The target is a calponin-homology (CH) domain-containing protein from Euteleostomi.

Target sequence: MLLDWCRAKTRGYEHVDIQNFSSSWSDGMAFCALVHHFFPEAFDYSQLSPQDRRRNFEVAFSAAETHAECPQLLDVEDMVRMKEPDWKCVYTYIQEFYRCLVQKGLVKTKKS

Starting minibinder sequence: NNAAEIVLRIFEMVQTIYIEPIRRPMSSKGKEGSPEKRRKLIDQFVDIMQKLEELMKELGIEFDSDN

Folding the sequences together gives this model.
Amino acid sequence: MLLDWCRAKTRGYEHVDIQNFSSSWSDGMAFCALVHHFFPEAFDYSQLSPQDRRRNFEVAFSAAETHAECPQLLDVEDMVRMKEPDWKCVYTYIQEFYRCLVQKGLVKTKKS
Amino acid sequence: NNAAEIVLRIFEMVQTIYIEPIRRPMSSKGKEGSPEKRRKLIDQFVDIMQKLEELMKELGIEFDSDN
């Protein structure tokens, strides 16, 4: 459910193919793409590189905190140190990001 | 029927209950409150939320669809 939402919102973003809550998020590009989808004026996605992992995490988390009021639950240094992030930590962060978007009226959870 | 509305309210409440304690150690000195307690909260949160996602799917509840 949440994973499918992430895939739908990042469709068409270069360097991103979300398959899980772990390795797909390791270079930070998935975080950037997801945040950029909702806040396209927050930063220039085309200037980002998958190789610059620290910058990618910093840009995404900072933009999410500034524009969605999403707390930075993930530590940039921990993310950079690990080859593959802990999927439960990523899942927790993305669930909170979704909730923050709902609170701002940018998305709606509804019965179909 | 109100089952879907009740589940959506529980979904939001669980996030509110768990996220605030997970965040608080970072706001004072980062992650110092109790790394073990923070980890336990994350584990519990994930377990509960995945079960809620399964229930939401059975009730026809969707995250923001593209239409």
């Amino acid at each position: 459910m949440l994973l499918d939402w992430c895939r739908a919102k990042t469709r068409g973003y270069e360097h991103v193919d979300i398959q899980n809550f772990s390795s797909s998020w390791s270079d930070g590009m998935a975080f950037c793409a997801l945040v950029h989808h909702f806040f396209p004026e927050a930063f220039d996605y085309s200037q980002l590189s998958p190789q610059d992992r620290r910058r990618n995490f910093e840009v995404a988390f900072s933009a999410a905190e500034t524009h969605a009021e999403c707390p930075q639950l993930l530590d940039v240094e921990d993310m950079v140190r690990m080859k593959e992030p802990d999927w439960k930590c990523v899942y927790t962060y993305i669930q909170e990001f979704y909730r923050c978007l709902v609170q701002k009226g940018l998305v709606k959870t509804k019965k179909s | 029927n109100n089952a879907a509305e009740i589940v959506l309210r529980i979904f939001e409440m669980v996030q509110t209950i768990y996220i605030e304690p997970i965040r608080r150690p970072m706001s004072s000195k980062g992650k110092e409150g109790s790394p073990e307690k923070r980890r336990k909260l994350i584990d519990q949160f994930v377990d509960i939320m995945q079960k809620l996602e399964e229930l939401m799917k059975e009730l026809g509840i969707e995250f923001d669809s593209d239409n």

Every structure and binding effect you will meet here was predicted, and none was measured.

## Round 1: E12D/Q50L/F63Y

The binder's E12 hydrogen-bonded to target Q103, its Q50 lay against target W87 and Y91, and its F63 nestled among target M1, L2, W5, Y98 and T109. The variant's predicted grip was about as tight as before, so the starting design stayed the parent.

D12 formed a salt bridge with target R99 and Y63 hydrogen-bonded to target Q95, while L50 let go of target W87. Gains and losses may have cancelled.

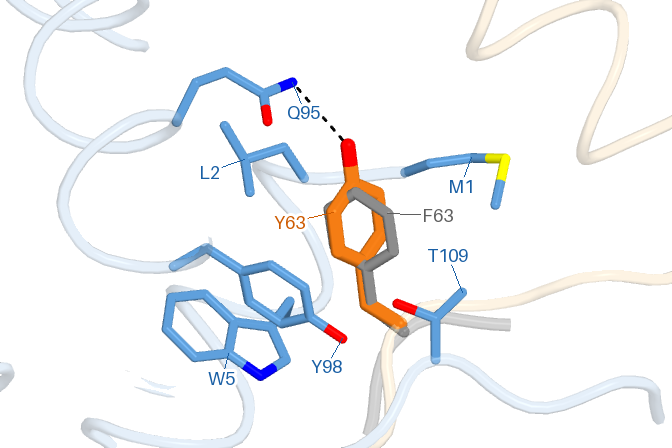
F63Y beside target M1, L2, W5, Q95 and Y98, with the old side chain gray, the new one orange and target residues blue. Dashes in these pictures mark polar contacts in a single prediction; the text follows the consensus of the predictions, so the two can differ.

## Round 2: Q15N/R38F/V46R

On the binder's first helix, Q15 hydrogen-bonded to the backbone of target Q95. On its third, R38 bonded to target L73's backbone, and V46 sat against target W87, K88 and Y91. These swaps were predicted to leave a far weaker binder.

No reliable bound arrangement emerged. One possibility is that arginine was too long for the valine's site and was repelled by target K88.

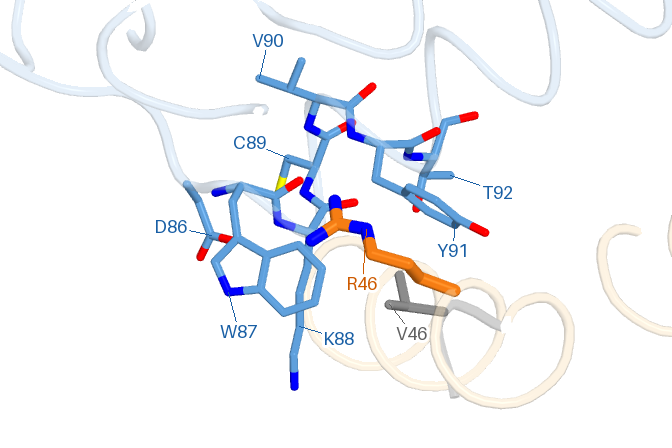
V46R laid onto the parent's pose, near target W87, K88 and Y91.

## Round 3: I19V/I61V/E62S

Binder I19, on the first helix, rested on target L73 and E96. In the binder's tail, I61 only grazed the target, while E62 paired backbones with target K110 and touched target S112. For this variant, predicted binding deteriorated.

The backbone pairing survived, but S62 lost target S112 and V19 no longer reached target L73. The shorter side chains probably gave up useful packing.

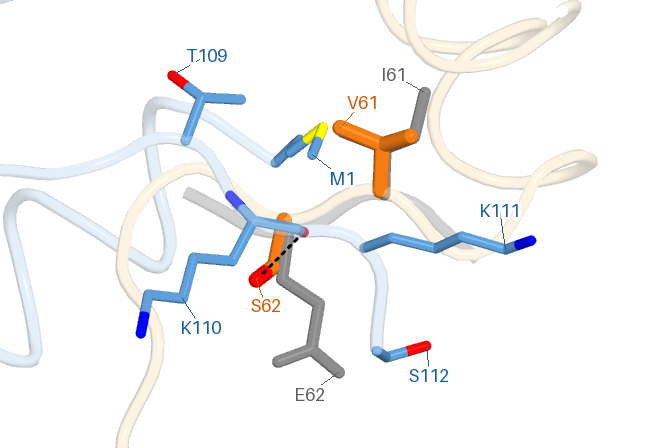
E62S and I61V beside target M1 and T109 through S112.

## Round 4: N1S/E12D/D47E/F63Y

Neither the binder's terminal N1 nor its third-helix D47 had a steady partner. Its E12 bonded to target Q103, and its F63 occupied the patch around target W5 and Y98. The change helped predicted binding, and this variant became the parent.

D12 again paired with target R99, and Y63 kept most of the ring's packing while hydrogen-bonding to target Q95. S1 brushed target K111, and E47 stayed free. Why the difference from round 1? Perhaps Q50L had masked a benefit, or N1S and D47E contributed in ways the contacts don't reveal.

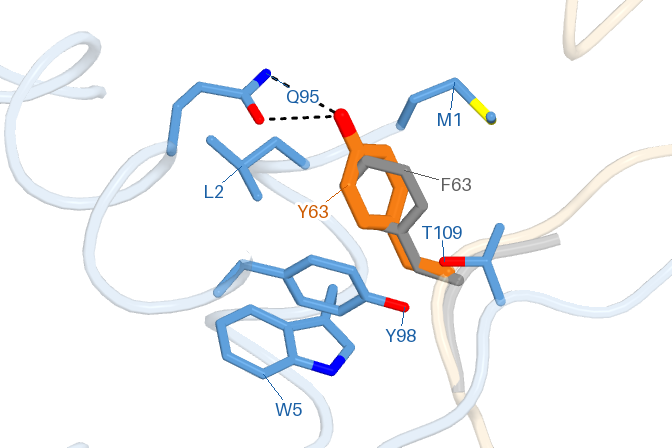
F63Y among target M1, L2, W5, Q95, Y98 and T109.

## Round 5: Q15H/F45Q/M56W/Y63M

The binder's Q15, Y63 and third-helix F45 all converged on target Q95, with F45 also covering target T92. Farther along that helix, M56 touched target M1. The prediction classed this mutant as affinity-reducing.

Contacts remained plentiful: H15 bonded to target E96 and R99, Q45 bonded to target T92 and Q95, and W56 moved onto target Y98 and T109. But neither H15 nor M63 hydrogen-bonded to target Q95, a loss that may have outweighed the gains.

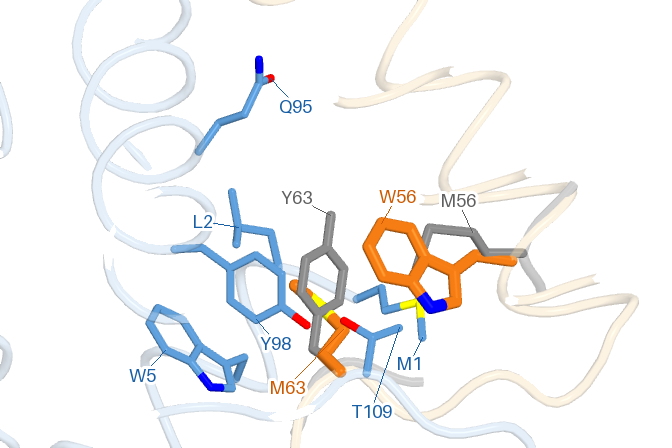
Y63M and M56W near target M1, W5, Q95, Y98 and T109.

## Round 6: R23L/I42W/I61W

The binder's first-helix R23 leaned on target P71, its third-helix I42 leaned on target K88, and its I61 skimmed the target's two ends. Predicted affinity fell far below the parent's.

W42 spread across target L74, K88, C89 and T92, and W61 settled on target T109 through K111. Meanwhile L23 lost target P71, and binder R38 and F45 lost target L73 and Q95, respectively. The bulk at position 42 may have disturbed its neighbours. Notice that a residue can touch more of the target while the design fares worse.

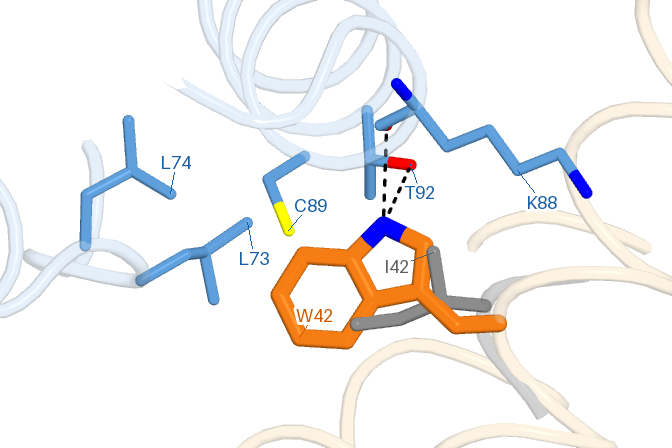
I42W beside target L73, L74, K88, C89 and T92.

## Round 7: E5D/F11K/E32P

On the binder's first helix, E5 had no lasting contact and F11 lay against target Q95. Binder E32, in a loop, had no steady partner either. This variant's predicted grip was far tighter, and it became the parent.

D5 made a salt bridge with target K111, which binder A4 now touched too, and K11 hydrogen-bonded to target Q95. Polar partners plausibly suited these polar side chains. P32 made no steady contact, though it may have stiffened its loop. Since the swaps came together, none can take sole credit.

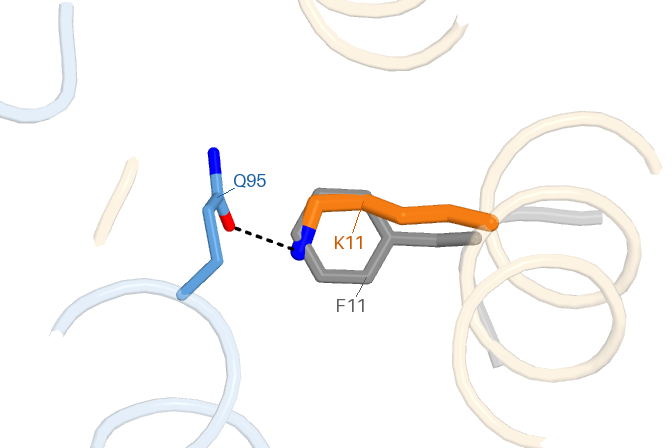
F11K next to target Q95.

## Round 8: D12Q/Q15R/Q50N

Binder D12 paired with target R99, binder Q15 bonded to target Q95 and E96, and binder Q50 touched target W87. The swaps left a much weaker binder in the prediction.

The binder sat differently, with Q12 near target M82 and P85, R15 paired with target D78, and N50 without a steady contact. Removing a negative charge and adding a positive one beside target R99 may have made the original site unfavorable.

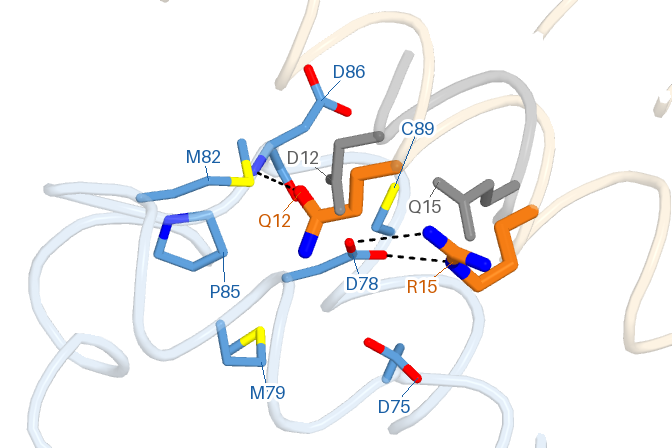
D12Q and Q15R near target D75, D78, M82 and P85, with the parent laid onto the new pose.

## Round 9: V46E/E53V/N67K

Binder V46 sat against target W87, K88 and Y91. On the same helix, E53 hydrogen-bonded to target Y91 and the backbone of target L2, while the binder's terminal N67 grazed target K9 and H37. Here, modelled binding deteriorated sharply.

The binder could not be placed with confidence. Putting a charge against aromatic rings while removing E53's hydrogen bonds probably mismatched both sites.

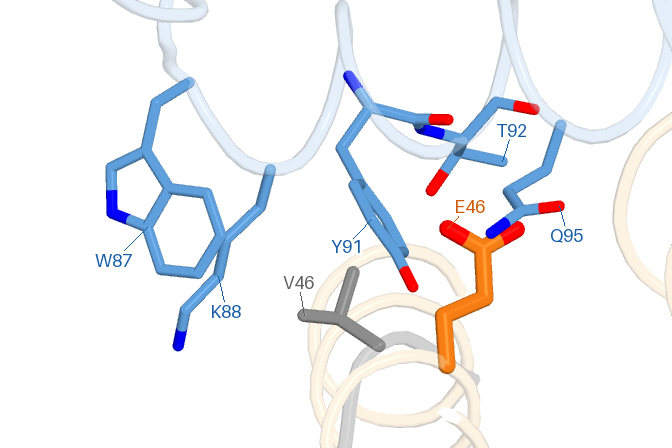
V46E superimposed on the parent's pose, beside target W87, K88 and Y91.

## Round 10: L8Q/I42F/Y63D

The binder's first-helix L8 touched target T109, its I42 touched target K88, and its Y63 filled the patch around target W5 and Y98. The change badly hurt predicted binding.

In an altered pose, Q8 and D63 had no steady partners, and F42 lay on target L73, L74, C89 and T92. A short, charged aspartate was likely a poor substitute for a ring on a hydrophobic surface, although the other swaps may share the blame.

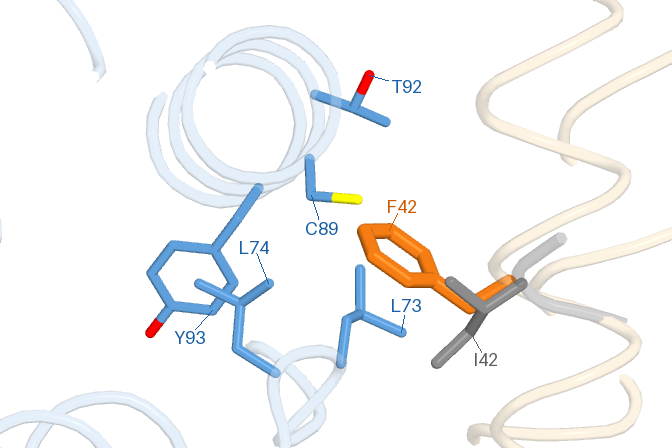
I42F near target L73, L74, C89 and T92, with the parent laid onto the new pose.

## Round 11: K11H/D12Q/T16E

Along the binder's first helix, K11 bonded to target Q95, while D12 and T16 both held target R99. This mutant was computed to be affinity-reducing.

H11 kept a hydrogen bond to target Q95, but Q12 merely rested against target R99 and E16 hardly reached it. Moving the negative charge a turn along the helix apparently could not replace a well-placed salt bridge and hydrogen bond.

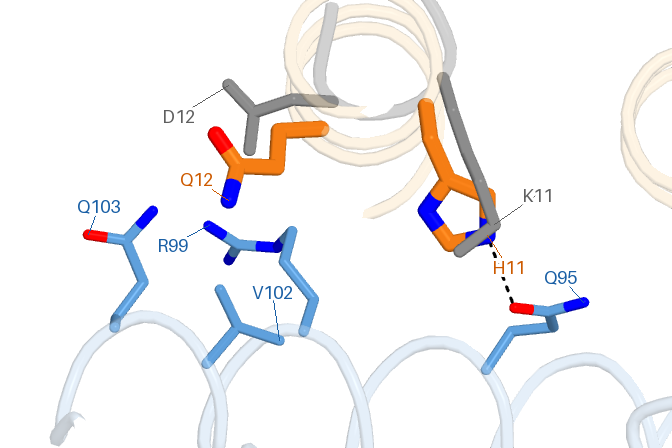
D12Q and K11H beside target Q95, R99, V102 and Q103.

## Round 12: I19N/I22V/D64N/D66E

Binder I19 covered target L73 and E96, and nearby binder I22 brushed target L73 and T92. In the binder's tail, D64 touched target V107 and D66 formed a salt bridge with target K110. Expected affinity diminished relative to the parent.

N19 made only glancing contact, as did V22. N64 kept its backbone bonds to target W5 and Y98 but lost target V107, and E66 lost the salt bridge. Loosening at either the helix or the tail could explain the result.

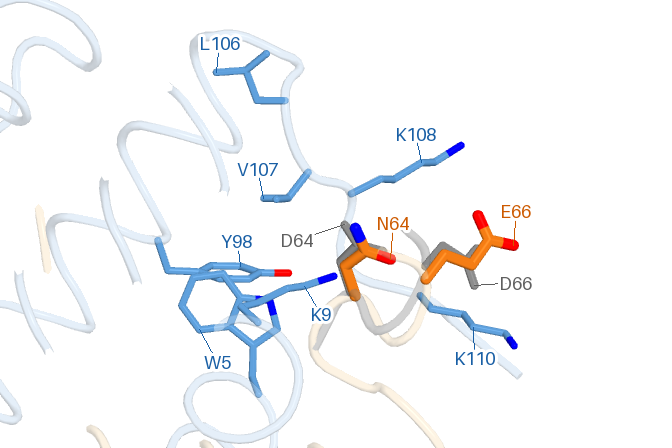
D64N and D66E near target W5, K9, Y98, V107 and K110.

## Round 13: K11R/D12L/I42T/D66S

Binder K11 bonded to target Q95 and binder I42 leaned on target K88, while the binder's D12 and D66 paired with target R99 and K110. The variant's modelled grip was far looser.

There was no trustworthy pose to inspect. Leucine and serine cannot form salt bridges, and threonine offers less hydrophobic surface than isoleucine, so several losses may have added up.

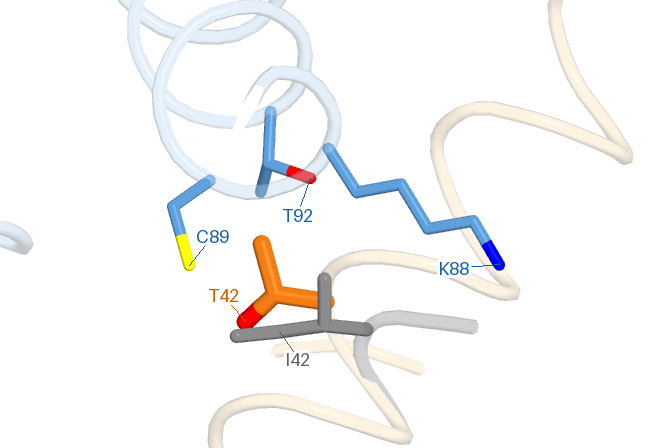
I42T laid onto the parent's pose, beside target K88, C89 and T92.

## Round 14: Q15Y/R23Q/R39N/F45K

The binder's Q15 bonded to target Q95 and E96, and its R23 lay over target P71 and L73. On its third helix, R39 paired with target D86 and F45 covered target T92 and Q95. These swaps were expected to leave a far weaker binder.

Y15 packed without hydrogen bonds, Q23 kept only target P71, N39 lost the salt bridge, and K45 kept only target T92. Binder D5 and T16 lost their partners too. Disruption around target Q95 may have unsettled the whole first helix.

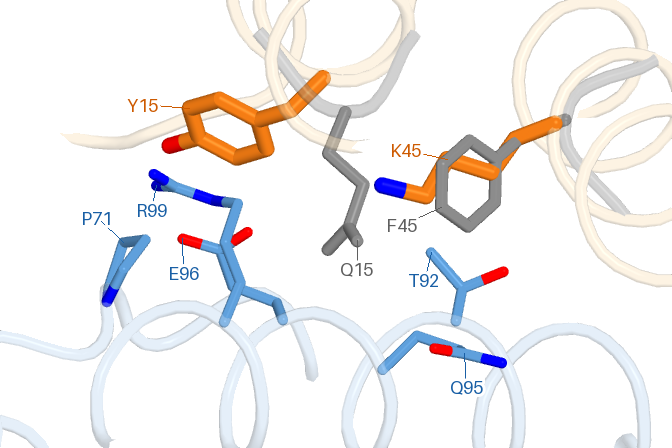
Q15Y and F45K with target P71, T92, Q95, E96 and R99.

## Round 15: K11F/E62S/S65E

Binder K11 hydrogen-bonded to target Q95. In the binder's tail, E62 paired backbones with target K110 and S65 grazed target K9. For this variant, binding probably deteriorated, going by the prediction.

F11 touched target Q95 without bonding, and S62 preserved the pairing. E65 gained a backbone bond with target K108, but binder D64 lost target Y98 and V107. Either the missing lysine bond or the rearranged tail could have been responsible.

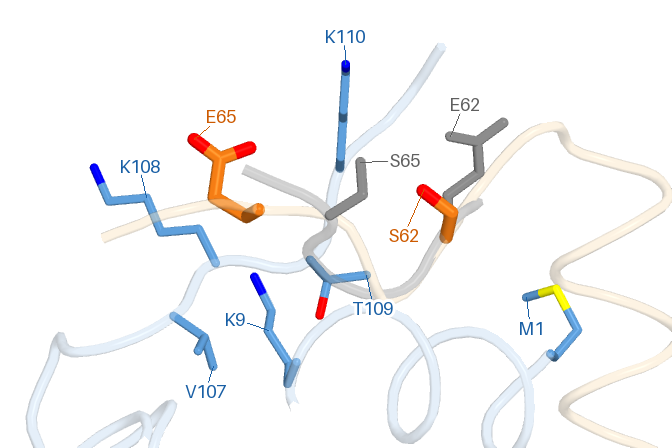
E62S and S65E near target K9, V107, K108 and K110.

## Round 16: R39S/I61V/E62D

The binder's R39 formed a salt bridge with target D86, its I61 made only light contact, and its E62 paired with target K110's backbone. The change was roughly neutral for predicted binding, and the parent stayed.

S39 lost the salt bridge, V61 remained peripheral, and D62 kept the pairing while touching target M1. That bridge therefore seemed dispensable, unless the tail swaps compensated for it.

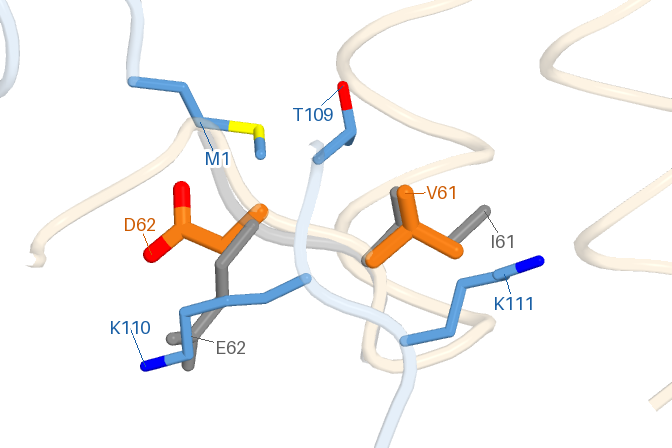
E62D and I61V beside target M1, T109, K110 and K111.

## Round 17: Q15H/D64I/N67W

Binder Q15 bonded to target Q95 and E96, binder D64 used its backbone to hold target W5 and Y98, and binder N67 skimmed target K9 and H37. The prediction classed this mutant as strongly affinity-reducing.

H15 still bonded to target E96 but no longer to target Q95's backbone. I64 shifted to target K108 and K110, and W67 hardly engaged. Binder D5, K11 and T16 also lost their polar links, suggesting that the damage spread beyond the swapped positions.

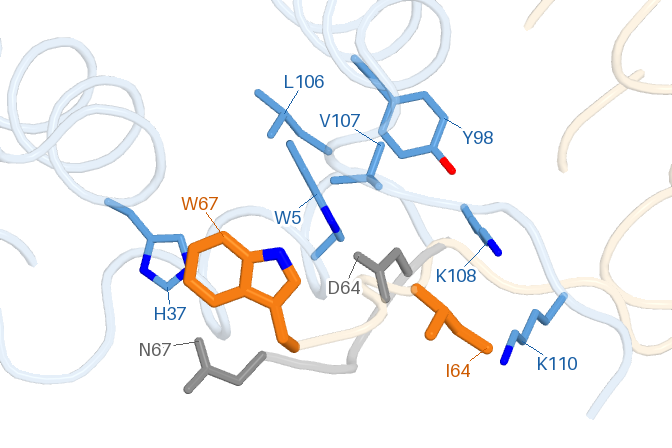
D64I and N67W near target W5, H37, Y98, K108 and K110.

## What the target wants

The best design was the round 7 variant, carrying N1S/E5D/F11K/E12D/E32P/D47E/F63Y. It was predicted to bind far better than the starting design, with a confidently modelled interface.

Final sequence: SNAADIVLRIKDMVQTIYIEPIRRPMSSKGKPGSPEKRRKLIDQFVEIMQKLEELMKELGIEYDSDN

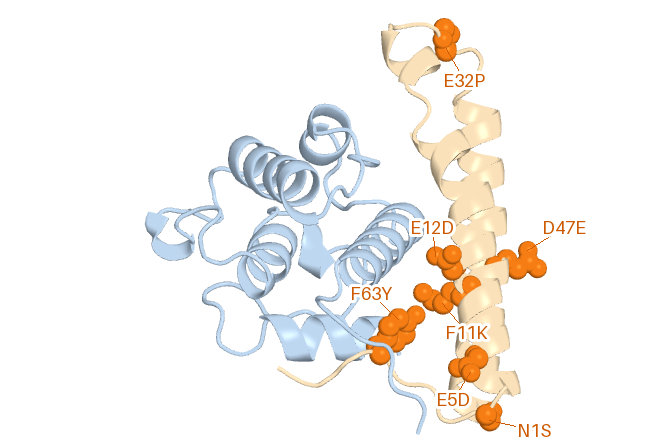
The final complex, with the target pale blue, the binder pale orange and side chains that differ from the start as orange spheres.

So what should you take away? Swaps always came in groups, so lessons about single positions are inferences. On the binder's first helix, the predictions favored precisely placed polar groups: D5 for target K111, K11 for target Q95, D12 and T16 for target R99, and Q15 spanning target Q95 and E96. Every variant that replaced Q15 fared worse. Farther along, they favored hydrophobic I19 against target L73.

On the third helix, they favored moderately sized hydrophobic residues, I42 and V46, along the target's W87, K88 and Y91 surface, with aromatic F45 over target T92 and E53 bonding to target L2 and Y91. In the tail, they favored Y63, whose ring met the hydrophobic patch while its hydroxyl could reach target Q95, followed by aspartates at 64 and 66. Binder positions 39 and 61 appeared more forgiving.

The predictions argued against charge at binder position 46, large rings or threonine at 42, losing the ring at 45 or 63, and removing the acid facing target R99.